The target is a bacterial DUF115 domain-containing protein.

Target sequence: MGHNVVALITKQKPIKEKLEFIEMPNFVEKGFYIIPLNACHSIYLEKKWGIYLEEDEEYFGGLGNIIYLKTIEKIAIEIGITDYALIGTDYFGGIGSQAAKVYKNSKQITIKNAKNYDENCLVGVDINSTLRAIGVIKERNKDEFDTINLSHYRCFEKYYEKYEKYCEE

Starting nanobody, numbered sequentially along the chain: EVQLVESGGGQVETGGSLRLSCQASGSTSTIFRMAWFRQRPGKEREFVATIGVVIGFTTYGSSVKGRFTISRDNAKSTVYLQMNSLKPEDTAVYYCYAMTYDSESWGQGTQVTVSS

Co-folded model of the target and the binder:
């Protein structure tokens, strides 16, 4: 089964009016907010906010959903979250990869003993380590990913269809 | 609810070319990714190539990069695999794959045989 997501995961309640203004959905699972990101929507926001991107600007994500970290970090500020995991998956047909990063007080931090990933644009550590860092406590016989039902959120493309035009160049 | 029908398989000599086609039908507007996989004799199914529907971003398995090209025709809901410089180790059943917003679909497969 496929899983193709770039999302912010946080215990902090995002500012509802800010999410509505930039037209971003969110979902709640076991007290955690899942805030999906989309490459085409991020291009729209970059234009809207006049974000200056340098030639070597760092980005994050999987095939067809690659987003500049600078833009992701500005989204987090706008919606009022400071402590969050940035997760990415690119799984299809039984193959793929993952990566994640974690932020505390709006600063990216490192996690000791986490498994590293560096495949395509998915660079970071394992998702479960970042979920633990933001406070996910595993249920019996589940990892952190399954505990907050992330396996149920396989892609978010349908929520961002109106922004597809920003990718067509 | 998405159906995939492959065509274009067959027998070809080493160094030859084949073009596979995969036509999607049903709820095709929800497809955001299409791909080709293959299963070689005695091996597990392996990734060959993928293409995004919106951005058209492509990625290839290491064993076929530079020889195979995935492409699509948006108007026909069809994905192609152009296979050049074929080798005997490319002999496999080739499967079309589509990923939709809430499911995935596989074609029935088409046999490609590359003779020495």
């Amino acid at each position: 089964m496929g899983h193709n997501v770039v999302a912010l995961i946080t215990k902090q309640k995002p500012i509802k009016e800010k999410l509505e203004f930039i037209e971003m959905p969110n979902f709640v699972e076991k007290g955690f907010y899942i805030i999906p990101l989309n490459a085409c929507h991020s291009i729209y926001l970059e234009k809207k906010w006049g974000i200056y991107l340098e030639e070597d600007e760092e980005y994050f994500g999987g095939l067809g959903n690659i987003i500049y970290l600078k833009t992701i970090e500005k989204i987090a500020i706008e919606i009022g979250i400071t402590d969050y995991a940035l997760i990415g998956t690119d799984y299809f047909g039984g193959i793929g990869s993952q990566a994640a990063k974690v932020y505390k007080n709006s600063k990216q931090i490192t996690i000791k003993n986490a498994k590293n990933y560096d495949e395509n644009c998915l660079v970071g550590v394992d998702i479960n380590s970042t979920l633990r860092a933001i406070g996910v406590i595993k249920e019996r016989n589940k990892d952190e990913f399954d505990t907050i039902n992330l396996s149920h959120y396989r892609c978010f493309e349908k929520y961002y269809e109106k922004y597809e035009k920003y990718c067509e160049e | 609810e998405v159906q995939l029908v492959e065509s274009g398989g067959g027998q070809v000599e080493t160094g030859g070319s084949l073009r596979l086609s995969c036509q999607a039908s049903g709820s095709t507007s929800t497809i955001f990714r299409m791909a080709w996989f293959r299963q070689r004799p005695g091996k597990e199914r392996e990734f060959v190539a993928t293409i995004g529907v919106v951005i058209g971003f492509t990625t290839y398995g290491s064993s076929v990069k530079g020889r195979f090209t995935i492409s699509r025709d948006n108007a026909k809901s069809t994905v192609y695999l152009q296979m050049n410089s074929l080798k005997p180790e490319d002999t496999a059943v080739y499967y079309c794959y589509a990923m939709t917003y809430d499911s995935e679909s596989w074609g029935q497969g088409t046999q490609v045989t590359v003779s020495s």

All structures and outcomes described here are model predictions, not experimental results.

The first step is R33→Q, in the binder's CDR1. R33 forms a salt bridge with target D90 and rests against L63 and F92. Carrying R33→Q, the binder is predicted to attach far less firmly. The model cannot place the variant with confidence, probably because neutral glutamine cannot replace the charge pairing with D90. The starting sequence remains the working design.

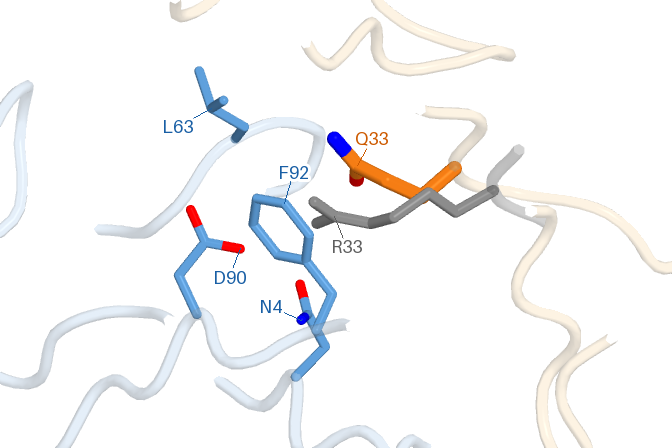
R33→Q near target L63, D90 and F92, with the old side chain gray, the new one orange and target residues blue. Throughout, dashed lines are the polar contacts of just the one model drawn; a bond that most other predictions lack is treated as absent in the text.

Next comes E104→D in CDR3, where the glutamate lies against target M1. In this binder, the mutation boosts predicted binding. D104 keeps that contact, hydrogen-bonds to the backbone of G2 and forms a salt bridge with R154, while the backbones of binder T100 and Y101 also gain hydrogen bonds to R154. The shorter side chain seems to position the same charge better. D104 joins the working design.

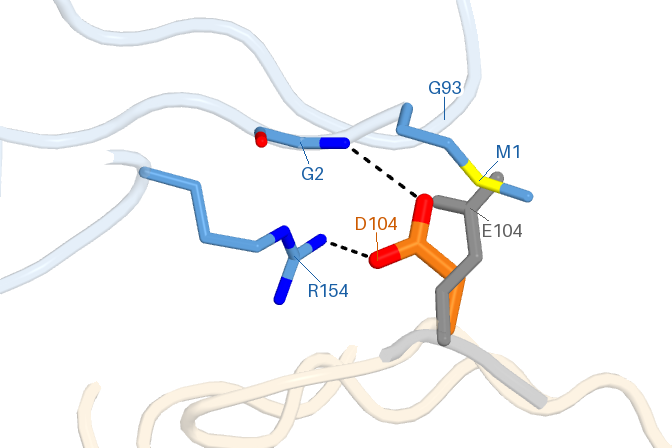
E104→D with target M1, G2 and R154.

A35→Y enlarges a CDR1 residue that only grazes target F92. Set against the working design, the variant is predicted to be a much weaker binder. No reliable pose emerges, and a plausible reason is that a tyrosine ring finds no room beside F92. A35 stays.

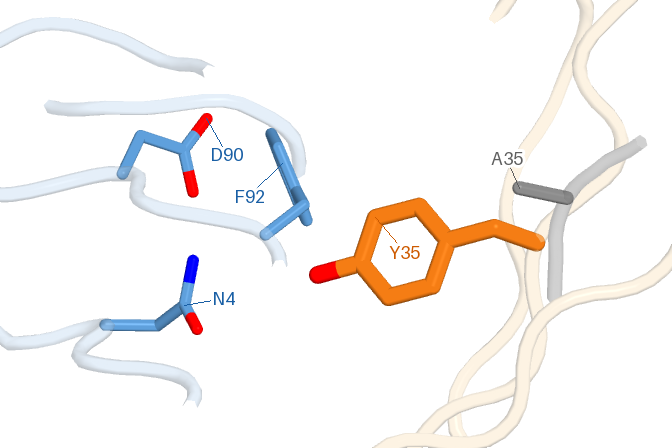
A35→Y with target N4, D90 and F92.

Y97→D changes a CDR3 tyrosine that packs against target F92 and G93 and hydrogen-bonds to the G93 backbone. If it is introduced, the computed verdict is severe impairment. The model finds no dependable pose. Aspartate removes the ring and puts a charge beside a nonpolar surface, both likely to be costly, so Y97 is kept.

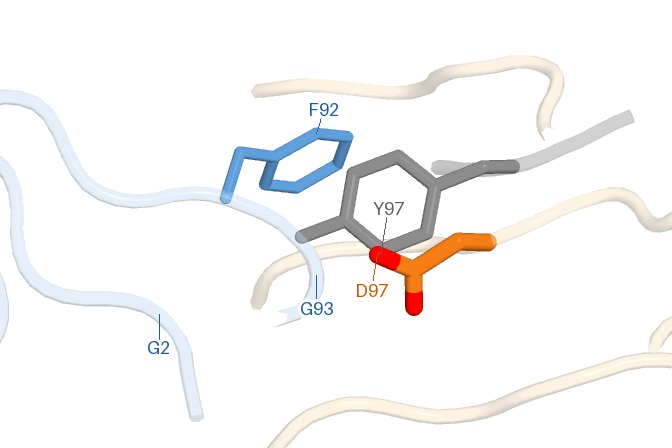
Y97→D with target F92 and G93.

S103→G removes a CDR3 side chain that only brushes target R154. With it, the binder is expected to hold the target less firmly. The glancing contact persists, but binder Y101 loses its backbone hydrogen bond to R154. Binder F32 and I55 also lose touch with E157 and G64, respectively, while V54 picks up E157. Glycine may leave the loop too flexible, and the mutation is dropped.

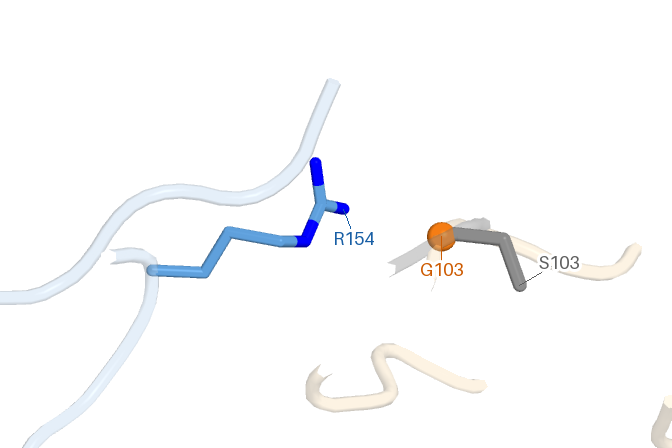
S103→G near target R154, with the old binder laid onto the new pose.

In CDR2, F57→Y adds a hydroxyl to a ring that sits against target L63 and I66. The mutation strengthens modelled binding. Y57 keeps L63 and trades I66 for G64, while binder R33 loses a hydrogen bond to the L63 backbone. No hydrogen bond appears for the hydroxyl, so the contacts leave the gain unexplained. The working design now carries D104 and Y57.

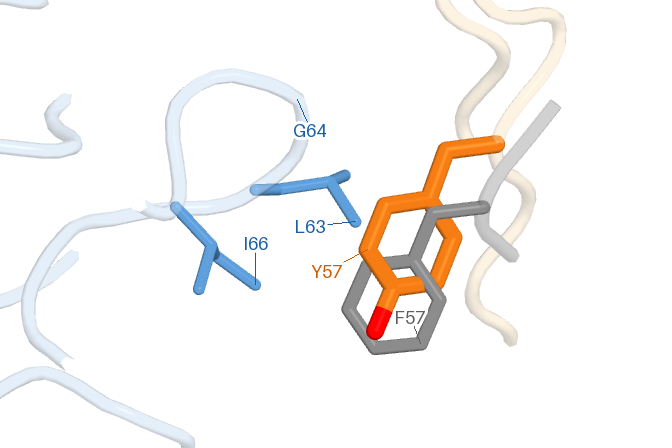
F57→Y with target L63, G64 and I66.

R33→L puts a branched hydrophobic residue in place of the arginine, which still pairs with target D90 and touches F92. This variant is computed to bind far more weakly than the working design and has no trustworthy pose. Leucine could suit F92 but offers nothing to D90, again suggesting that charge matters. R33 stays.

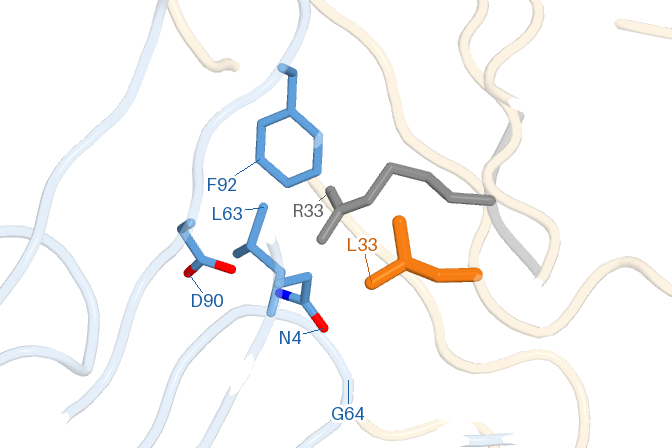
R33→L with target L63, D90 and F92.

The following step, R33→K, gives the same D90 and F92 neighbors a lysine. The predicted verdict is essentially no change. K33 preserves both the salt bridge and the packing. Elsewhere, binder Y101 gains contact with E161 and Y97 loses its hydrogen bond to G93. A positive charge on a long side chain appears sufficient, but with nothing gained, the working design keeps arginine.

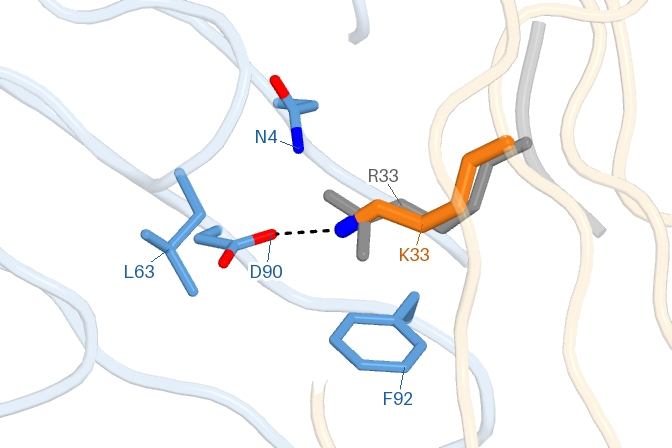
R33→K with target D90 and F92.

D102→P alters a CDR3 residue that has only marginal contact with target R154. Carrying it, the binder is predicted to attach much less firmly. The complex cannot be modelled with confidence. Proline restricts the backbone and lacks an amide hydrogen, so it may distort the loop that meets R154, though the lost negative charge could also matter. D102 is retained.

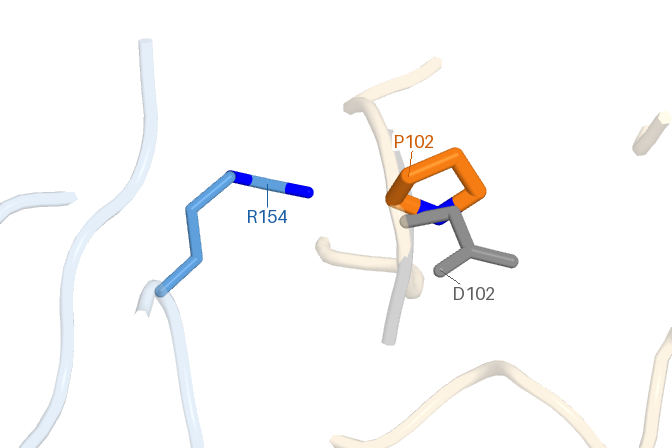
D102→P near target R154, with the variant laid onto the earlier design's pose.

S103→V places a branched side chain where serine skims target R154. In this binder, it reduces predicted binding. Valine makes no closer contact, and the wider interface shifts: binder F32 and Y101 lose E157 and I55 loses G64, despite new contacts from R33, V54 and M99. Since glycine also fares worse, the loop may need a small residue that is not too flexible. S103 stays.

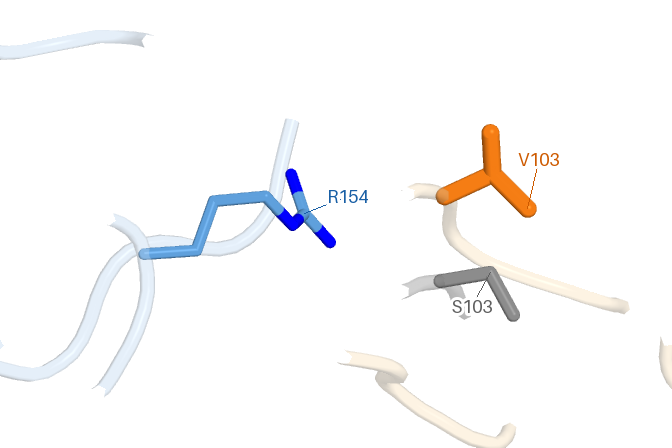
S103→V beside target R154.

F32→Y modifies a CDR1 ring lying against target N4, C155 and E157. Compared with the working design, the variant is a weaker binder in the model. Y32 keeps that packing and adds a hydrogen bond to N4, and binder S103 gains a backbone hydrogen bond to R154. These contacts do not explain the decline, although stripping water from a hydroxyl can cost more than a new bond repays. F32 remains.

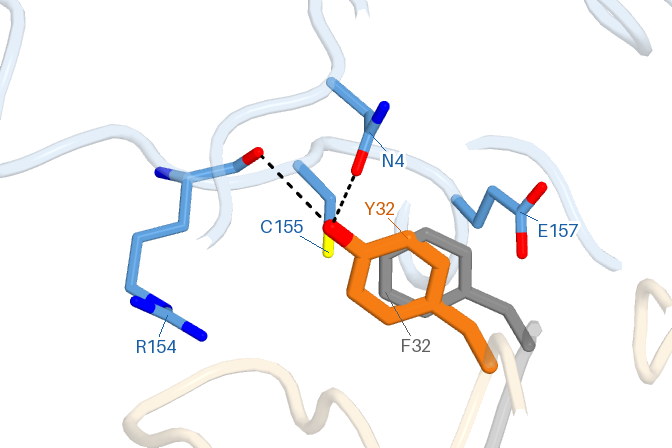
F32→Y with target N4, C155 and E157.

Y97→S shortens the tyrosine that covers target F92 and G93 and bonds to the G93 backbone. The expected result is a large impairment. Serine still touches F92 but no longer reaches G93. Binder A35, M99 and D104 come into contact with F92, while F47 and T50 lose it. Without the large ring, the binder seems to sit differently around F92, and the mutation is set aside.

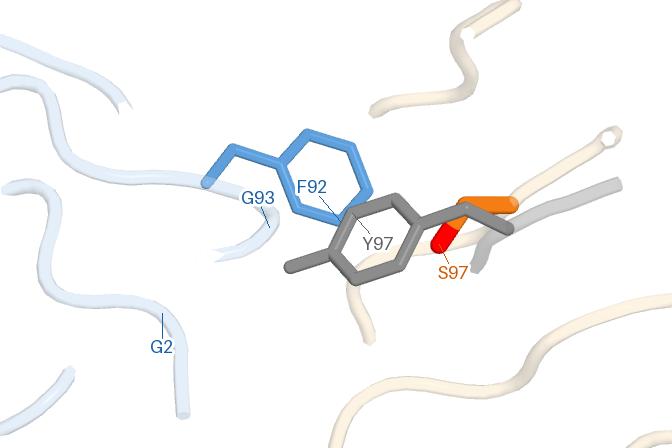
Y97→S with target F92 and G93.

I55→Y enlarges a CDR2 residue that contacts target G64 and C167. With this mutation, the binder is predicted to grip less firmly. Tyrosine keeps both neighbors and also reaches A39 and C40, while binder A35 settles against F92. The contacts give no clear cause, but they show that touching more of the target need not improve a design. I55 is kept.

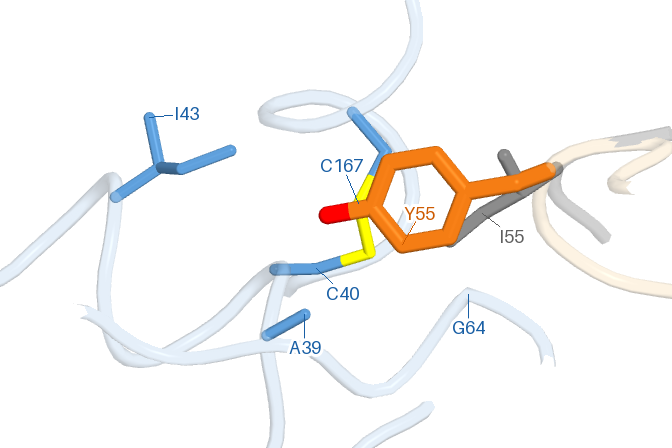
I55→Y with target A39, C40, G64 and C167.

Y97→Q swaps the ring on target F92 and G93 for a flexible polar chain. The mutation sharply reduces computed binding. Glutamine hardly reaches G93 and loses both the hydrogen bond and the F92 packing. Among other shifts, binder F37 loses I95 and M99 moves from H3 to F92. Hydrogen-bonding ability alone apparently cannot replace a broad nonpolar face, so Y97 stays.

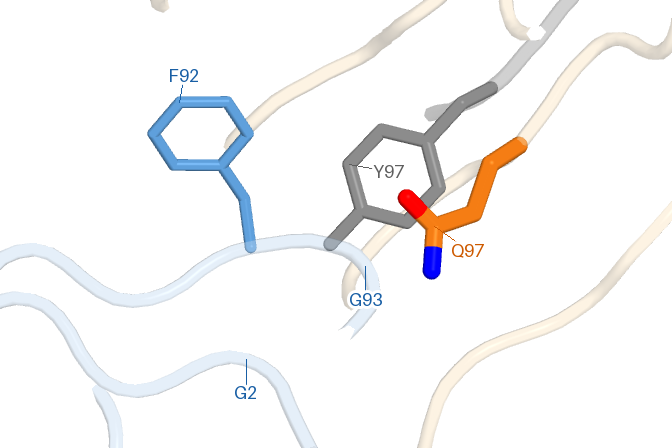
Y97→Q with target F92 and G93.

G52→R adds a long, positive side chain at a CDR2 position with no consistent target contact. Set against the working design, the variant is a stronger predicted binder. R52 forms a salt bridge with target E157, while binder Y101 gives up its contact with E157 and its hydrogen bond to E161. Binder A35 also packs against F92, M99 meets R154, and the S103 backbone hydrogen-bonds to R154. The new charge pair probably drives the gain, and R52 joins D104 and Y57 in the working design.

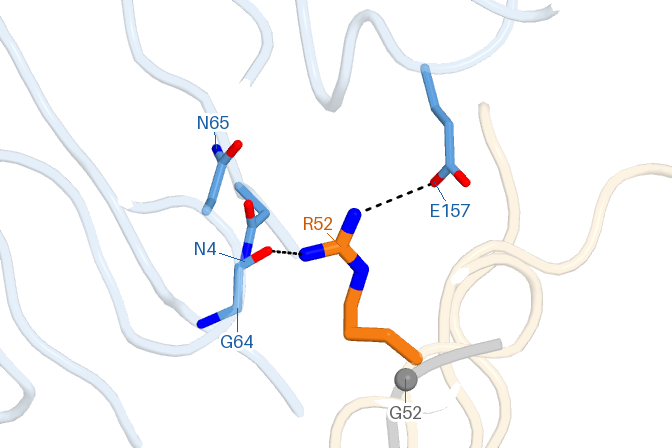
G52→R with target G64, N65 and E157.

Y97→L offers a nonaromatic hydrophobe in place of the tyrosine that touches target F92 and bonds to G93. If it is introduced, the modelled verdict is impairment. Leucine packs against F92 but loses G93 entirely. Binder M99 moves from H3 and R154 to F92, and S103 loses its bond to R154. The decline is milder than with aspartate, serine or glutamine, suggesting that nonpolar bulk does part of tyrosine's job. Y97 is retained.

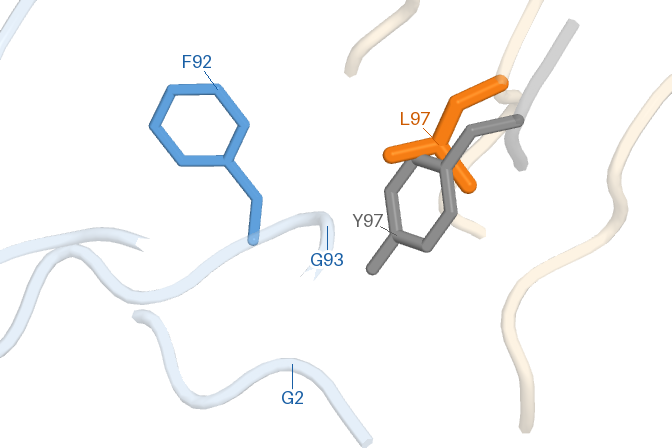
Y97→L with target F92 and G93.

S103→A removes the hydroxyl from a residue whose backbone now hydrogen-bonds to target R154. Carrying it, the binder is expected to attach about as firmly as before. The backbone bond survives and the other contacts are unchanged. Alongside glycine and valine, this suggests that size and backbone preference matter more here than the hydroxyl. The working design keeps serine.

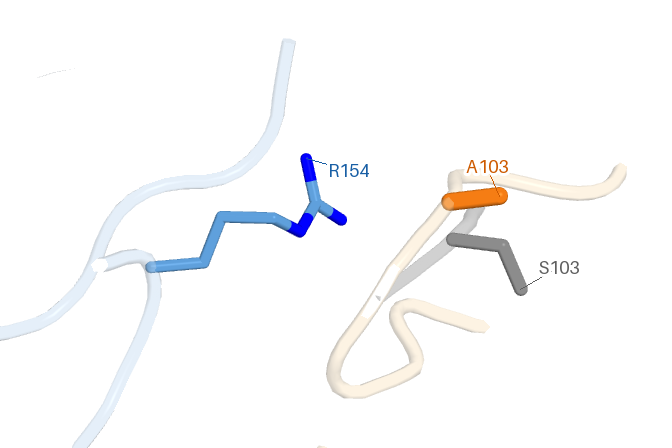
S103→A beside target R154.

R33→M puts a long, uncharged chain where arginine pairs with target D90 and touches F92. In this binder, it greatly reduces predicted binding. Methionine packs against L63 and F92, but the salt bridge is gone, and new hydrogen bonds from binder R52 and Y101 do not compensate. With only lysine matching arginine, positive charge is the likely requirement. R33 stays.

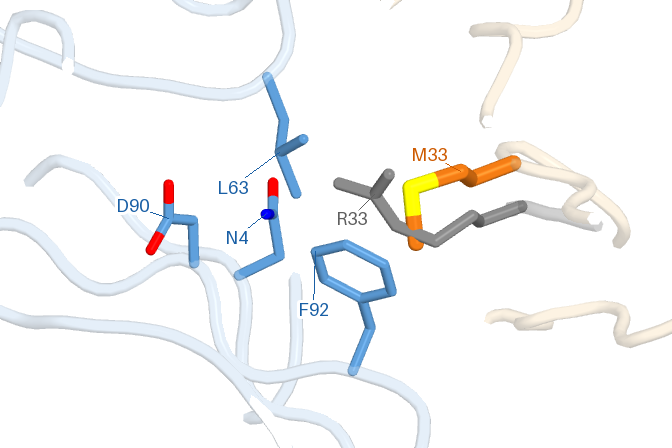
R33→M with target L63, D90 and F92.

The best design overall is G52→R + F57→Y + E104→D. It is predicted to bind far better than the starting nanobody, and its interface is modelled with confidence.

Final sequence: EVQLVESGGGQVETGGSLRLSCQASGSTSTIFRMAWFRQRPGKEREFVATIRVVIGYTTYGSSVKGRFTISRDNAKSTVYLQMNSLKPEDTAVYYCYAMTYDSDSWGQGTQVTVSS

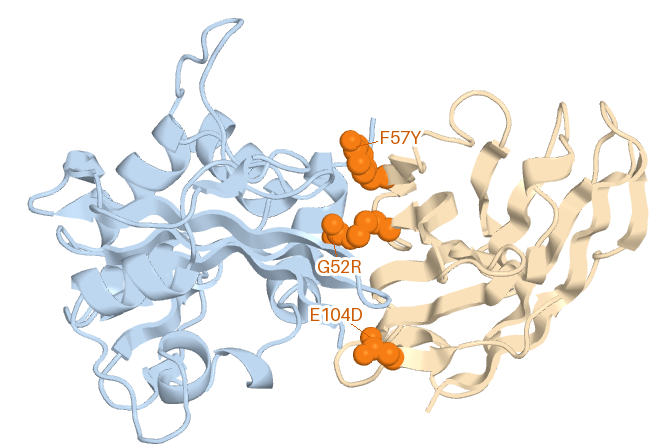
The final complex, with the target pale blue, the binder pale orange and the side chains that differ from the start shown as orange spheres.

The predictions favor a binder that covers the target's nonpolar patch at F92, G93 and I95. Binder F37, F47, T50, Y97 and W106 provide this cover, with a small A35 fitting alongside. Position 97 does best as tyrosine, which combines packing with a hydrogen bond to the G93 backbone.

Around that patch, the predictions favor complementary charges: arginine or lysine at binder position 33 for target D90, arginine at 52 for E157, and aspartate at 104 for R154. The CDR3 backbone also bonds to R154, an arrangement best served by serine or alanine at 103. Elsewhere, tyrosine is preferred at 57 against target L63 and G64, while phenylalanine at 32 and isoleucine at 55 both outperform tyrosine.

The changes to avoid, by these predictions, are a neutral residue at 33, a bulky ring at 35, loss of the tyrosine at 97, proline at 102, and glycine or valine at 103.